The target was an mRNA interferase from bacteria: MELNRGDIVIVNLYPKKGDEVGKIRPAVIISGNDENSILDTVILLPFSTDLLDDMFPYRLRIEKRDNLKENSDILINQIRTLSKTRIKEKIAKLSNEEYDLVIQALCKNFQ

The starting nanobody, numbered sequentially along its chain, was: QVQLQESGGGLVQPGGSLRLSCAASGFTPSILFMYWVRQAPGEGREWVSVIQLFDGGTYYADSVKGRFTIARDNVKNTLYLLMDSLKSDDTAVYYCAALEIGIEGGVYKTHWGQGTQVTVSS

Predicted structure:
Amino acid sequence: MELNRGDIVIVNLYPKKGDEVGKIRPAVIISGNDENSILDTVILLPFSTDLLDDMFPYRLRIEKRDNLKENSDILINQIRTLSKTRIKEKIAKLSNEEYDLVIQALCKNFQ
Amino acid sequence: QVQLQESGGGLVQPGGSLRLSCAASGFTPSILFMYWVRQAPGEGREWVSVIQLFDGGTYYADSVKGRFTIARDNVKNTLYLLMDSLKSDDTAVYYCAALEIGIEGGVYKTHWGQGTQVTVSS
Repeated sequence: MELNRGDIVIVNLYPKKGDEVGKIRPAVIISGNDENSILDTVILLPFSTDLLDDMFPYRLRIEKRDNLKENSDILINQIRTLSKTRIKEKIAKLSNEEYDLVIQALCKNFQ
Repeated sequence: QVQLQESGGGLVQPGGSLRLSCAASGFTPSILFMYWVRQAPGEGREWVSVIQLFDGGTYYADSVKGRFTIARDNVKNTLYLLMDSLKSDDTAVYYCAALEIGIEGGVYKTHWGQGTQVTVSS
């Protein structure tokens, strides 16, 4: 499966410490295309459909699209590195503008 | 162990230029970003610019767009910030940072340098 930055995917987030996203969930790939093709892992941010208004830069709201059937919040503060074997399918994609906002939110969280 | 050391700061006149360097060592494949943050006297920290290590994508705060350029030399393991058209409100301590993300848990660590002073004064 070819994985590109900004791809929205279904992932298996098996339960571990911090069980907020320990299940099958949508997530967005933020790692670059070259690394995604070479490495066994990807870097991603999980989604939640439990929407909280006005939470930037901790959350970024995106609208449903393609096979992402519900409006969702990207959980900026829950960045993860996961094995590619945990990715089940691609379901949608961020716009370039939305991806740029994700990067800005990450910068604000880790300054 | 990741270590970051900044250099290249100094005193410069308005409209002048400086190049900051950040020598890096001990990197692992888990380092996602390198970036510059600045802190002016009596103010909070402000992100300046970031480079994504995995695809080379660069991003800038609005206050520096068009004047600053972030670049990385992978051979020398050095991050640069080229600062042009400097203004008095660019005066700050500039810090180099790297964000590392662990596998399987979202465990992360930010590695910081010691900072280098940039002073823009007529």

All structures and binding changes described here were predicted by computation, not observed in experiments.

After D55T, G102R and G106L, the binder showed a predicted loss in affinity relative to the starting design. D55 in CDR2 had formed a salt bridge with target R5 and rested against G32, while the two CDR3 glycines had only grazed target I79 to T81. Threonine cannot keep that charge pairing, and the larger CDR3 side chains may have been crowded, but the variant had no reliable pose to check this against.

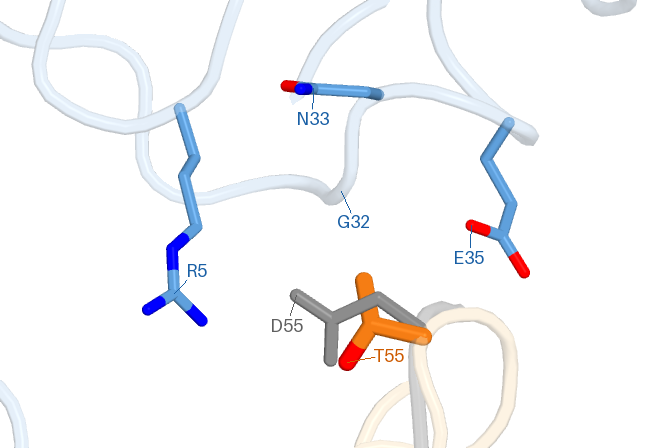
D55T near target R5 and G32, overlaid on the earlier pose, with the old side chain gray, the new one orange and target residues blue. Throughout, dashed lines are the polar contacts of just the one model drawn; the description keeps to bonds found in a majority of the models.

Given L99Y, G102H and Y108L, all in CDR3, the variant was expected to fall short of the starting design. Binder L99 and Y108 had both packed against target F110, so two sides of one hydrophobic contact changed together. The complex could not be modelled with confidence, leaving the cause open.

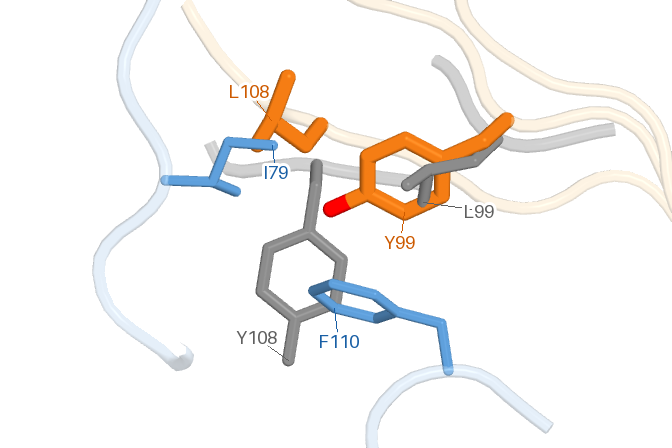
L99Y and Y108L near target I79 and F110, overlaid on the earlier pose.

The computed effect of F54I and I103W on binding, judged against the start, was a reduction. The ring of F54 in CDR2 had lain against target E35, and binder I103 had just brushed target T81. A smaller, branched residue at 54 might cover less surface, although no dependable placement showed this.

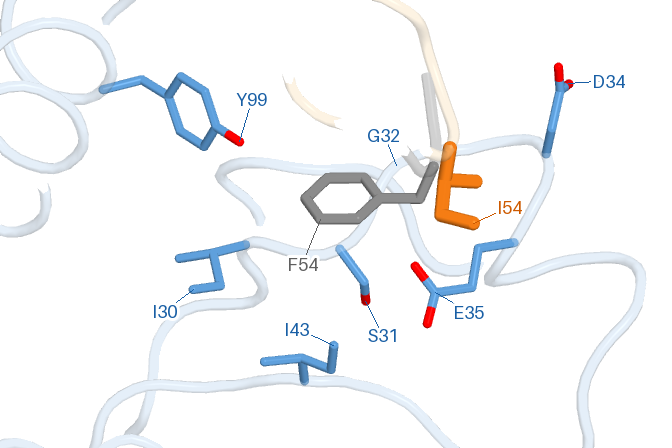
F54I among target I30, E35 and I43.

With L53K, D55Y and I101W in place, the binder was predicted to bind worse than the start. Binder L53 had made no steady contact, but D55 had paired with target R5, and I101 in CDR3 had packed against target I79. The new arrangement was uncertain, so the lost charge and added bulk were only possible causes.

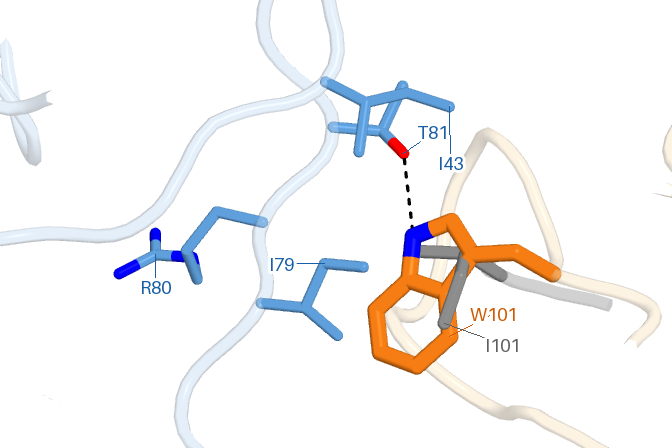
I101W beside target I43, I79, R80 and T81.

D55R with I101Q impaired predicted binding compared with the start. One substitution put a positive charge where the binder had faced target R5, and the other offered a polar amide to hydrophobic target I79. Both looked like chemical mismatches, though no trustworthy pose emerged.

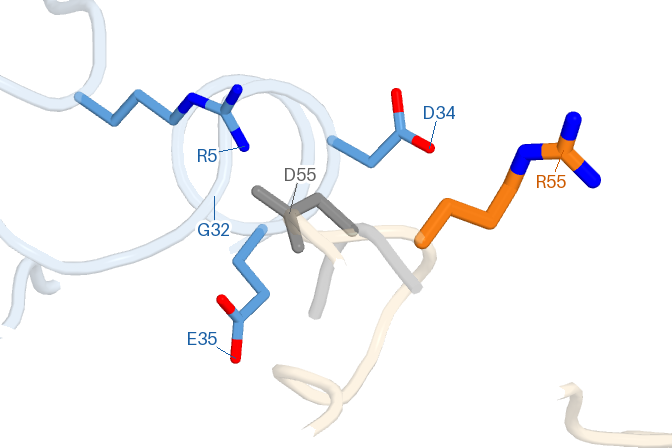
D55R near target R5, G32, D34 and E35.

The substitution set F54S and Y59E underperformed the start in the prediction. It removed two CDR2 rings, one lying on target E35 and the other on target D100 and I103. The new contacts were unresolved, but lost packing and an acid near target D100 could both have mattered.

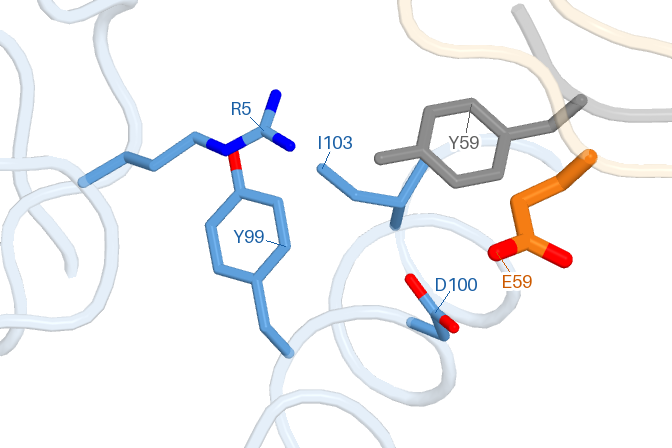
Y59E beside target Y99, D100 and I103.

After Q52F and Y59D, modelled affinity fell below that of the start. Q52 in CDR2 had hydrogen-bonded to target Y99, which a phenylalanine side chain cannot do, and binder position 59 again traded a ring for an acid near target D100. This reading rested on the old contacts, since the variant could not be placed reliably.

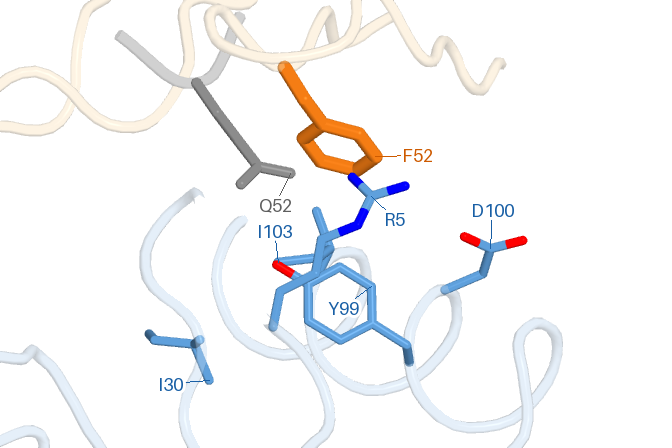
Q52F among target I30, Y99 and I103.

Given Y59H, I101N and T110W, the variant was expected to bind less well than the start. Histidine offered a smaller ring to target I103, asparagine brought polarity to target I79, and tryptophan added bulk where binder T110 had scarcely reached target F110. With no settled pose, none could be singled out.

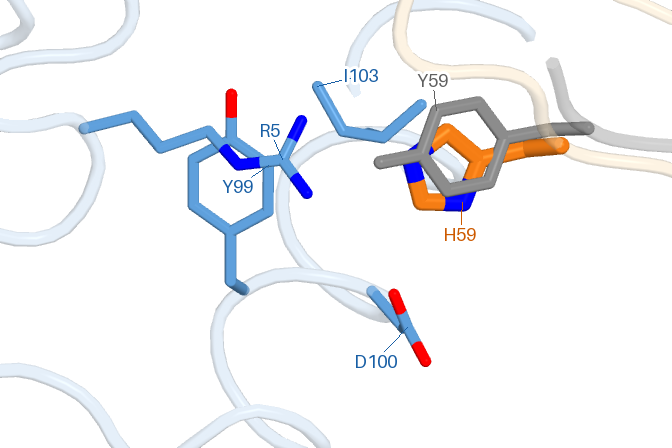
Y59H near target R5, Y99, D100 and I103.

The predicted effect of L99F and G102A was weaker binding than the start, which remained the best design so far. Binder L99 had packed against target F110, and G102 had skimmed target T81. CDR3 may have had little room for either enlargement, but the modelled geometry was too uncertain to say.

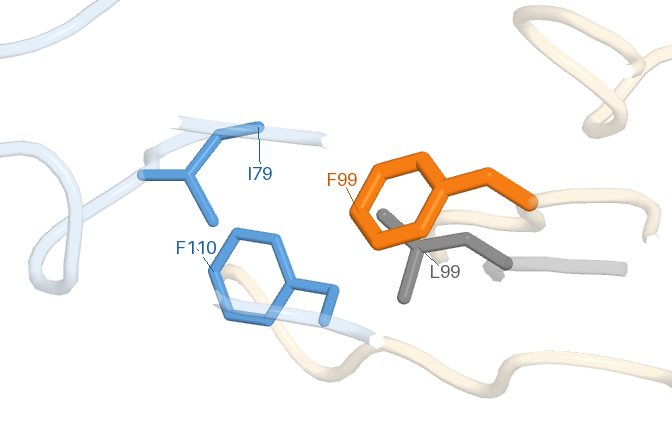
L99F beside target I79 and F110.

With G105E and Y108N in place, the binder was predicted to bind far better than the start, and this became the best design so far. In CDR3, E105 only brushed target Y14 and R80, while N108 kept the tyrosine's contact with target F110. Elsewhere, binder G102 gained a backbone-to-backbone hydrogen bond with target T81, and binder D55 lost its salt bridge to target R5. The new side chains' own contacts hardly explained so large a gain. Together they may have let CDR3 settle against the target strand.

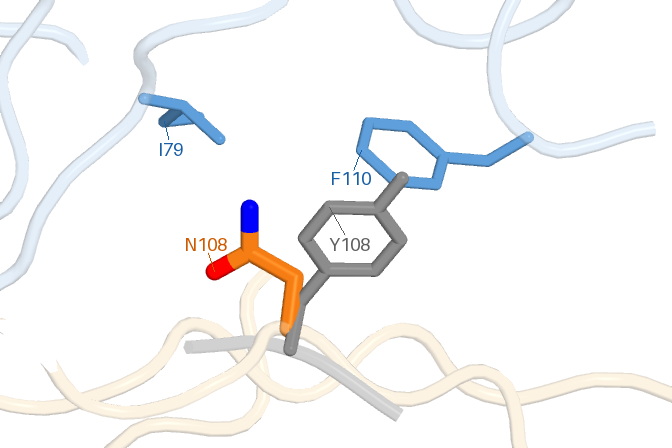
Y108N beside target I79 and F110.

Q52Y with G102S left predicted binding about level with the best design so far, and neither was kept. Binder position 52 exchanged hydrogen bonds to target Y99 and the I30 backbone for one to E35, plus packing against E35 and I43. Binder S102 lost the backbone bond to target T81. The pose shifted, adding packing on target C107 and F110 but costing contacts with I30 and L106 and the bond from binder Y35 to the target F110 backbone. These changes apparently cancelled.

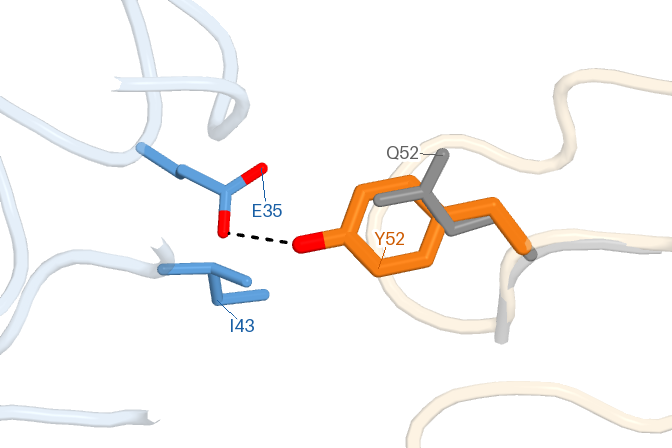
Q52Y near target E35 and I43, with the old binder overlaid on the new pose.

The substitution set Y59W, L99F and I101W underperformed the best design so far by a wide predicted margin and yielded no credible pose. All three enlarged residues already in contact. Binder I101 had nestled among target I43, I79 and R80, with its backbone bonded to T81, so tryptophan may have overfilled that site. Both I101W and L99F had appeared in earlier losing variants, though never alone.

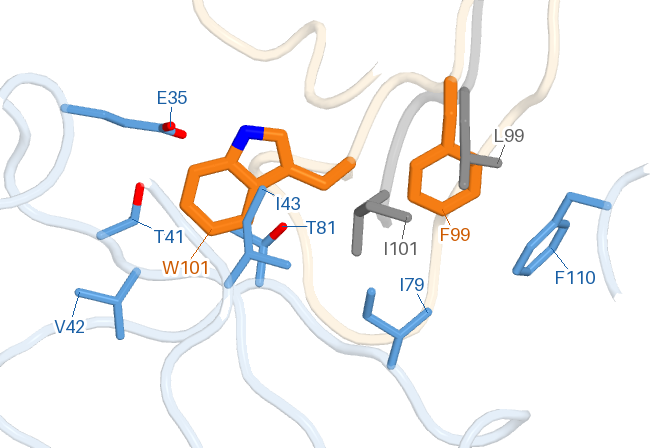
I101W and L99F near target I43, I79, T81 and F110, overlaid on the earlier pose.

After L32D, D55N and E105D, the binder lost predicted affinity relative to the best design so far. In CDR1, L32 had packed against target I30 and I43, whereas aspartate kept only I43 and sat near the like charge of target E35. Binder N55 removed a similar conflict with target D34 but lost a bond to the N33 backbone, and binder D105 merely grazed target K17. Packing of binder W47 on target K108 and binder N108 on target F110 also disappeared. An acid in a hydrophobic site was one plausible contributor.

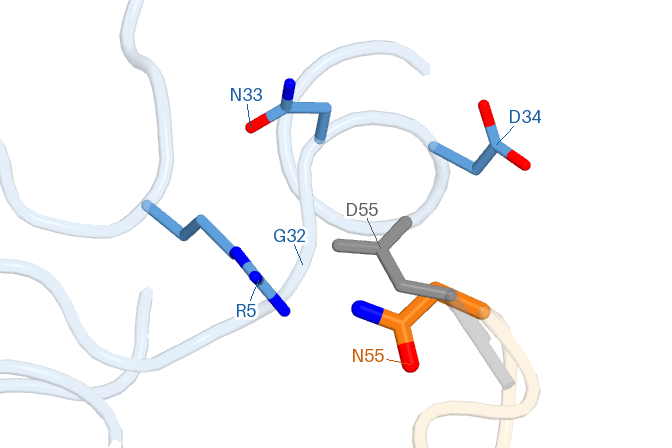
D55N near target R5, G32, N33 and D34.

Given Q52M, D55H and Y59W, the variant was expected to surpass the best design so far, and all three CDR2 substitutions were carried forward. Binder H55 hydrogen-bonded to target D34, where aspartate had presented a like charge. Binder W59 kept the packing on target D100 and I103, reached Y99 and hydrogen-bonded to D100, while the binder G56 backbone bonded to target R5. M52 gave up the glutamine's hydrogen bonds for light contacts, so it may have been tolerated rather than helpful.

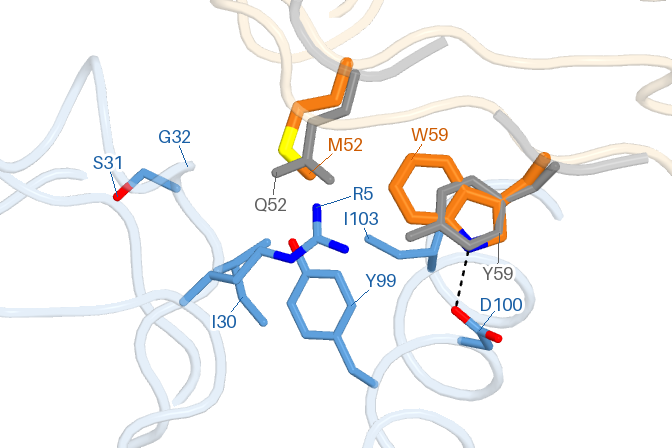
Y59W and Q52M among target I30, Y99, D100 and I103.

The computed effect of F33M and N108M, judged against the best design so far, was roughly neutral, and they were not retained. M33 in CDR1 made only faint contact with target L106, where phenylalanine had packed. Binder M108 stayed on target F110 and exchanged a hydrogen bond to the I79 backbone for packing against that residue. CDR2 gained packing, but the backbone bonds from binder G56 and G102 were lost, suggesting an even trade.

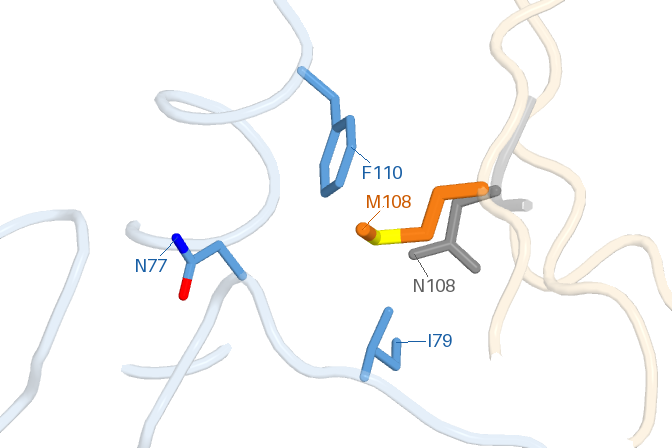
N108M beside target N77, I79 and F110.

With I101V and T110V in place, the binder was predicted to bind better than the best design so far, and both substitutions were kept. Binder V101 preserved the contacts with target I43, I79, R80 and T81 despite being one carbon smaller. Binder V110 packed against target F110, which threonine had hardly reached. Replacing a hydroxyl with a methyl probably suited that aromatic surface, although the two substitutions were not tested apart.

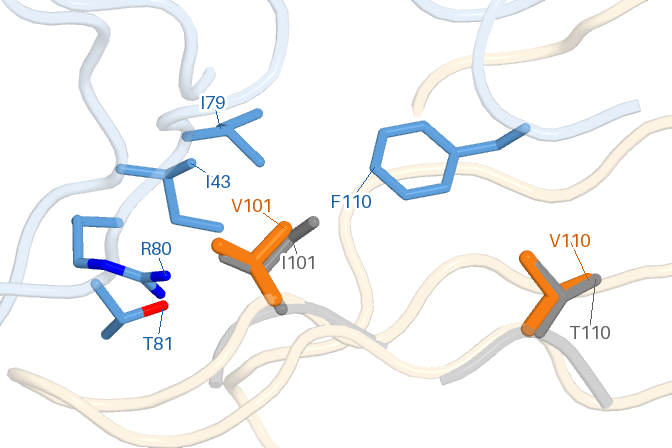
I101V and T110V with target I43, I79, R80, T81 and F110.

L99I with E105Y impaired predicted binding relative to the best design so far. Binder I99 still met target F110, and Y105 kept the glutamate's packing on target Y14 while adding R80, so the contacts did not explain the loss. Altered branching at 99 or the removal of a negative charge near target R80 might have contributed.

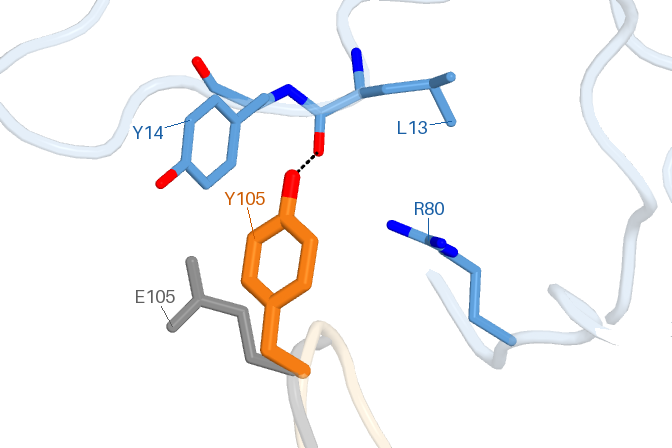
E105Y near target L13, Y14 and R80.

The best design overall carried Q52M, D55H, Y59W, I101V, G105E, Y108N and T110V. It had a confidently modelled interface and was predicted to bind far better than the start. Its sequence was: QVQLQESGGGLVQPGGSLRLSCAASGFTPSILFMYWVRQAPGEGREWVSVIMLFHGGTWYADSVKGRFTIARDNVKNTLYLLMDSLKSDDTAVYYCAALEVGIEEGVNKVHWGQGTQVTVSS

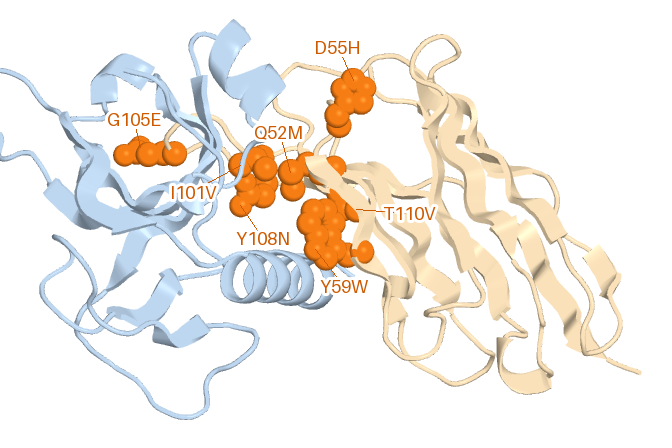
The whole final complex, with the target pale blue, the binder pale orange and side chains that differ from the start as orange spheres.

The predictions favored a binder that covered the target's C-terminal helix and paired its CDR3 backbone with the strand at target T81. Binder Y35, L99, N108 and V110 surrounded target F110, while F33, W47 and V50 covered target L106 and C107, and framework R45 and W112 held target Q111. Along the strand, the favored combination was a compact aliphatic residue at binder 101, glycine at 102 and glutamates at 104 and 105, with E104 forming a salt bridge to target R86. Binder 108 did well with asparagine and appeared to tolerate methionine.

In the other loops, the predictions favored hydrophobic L32 against target I30 and I43, a ring at binder 54, a non-acidic hydrogen-bonding residue at 55 facing target D34, and tryptophan at 59, which shared target I103 with binder M52. They disfavored variants with acids at binder 32 or 59, aromatic rings at 99, and tryptophan or polar amides at 101. Because every variant combined substitutions, these preferences were inferences from groups of changes.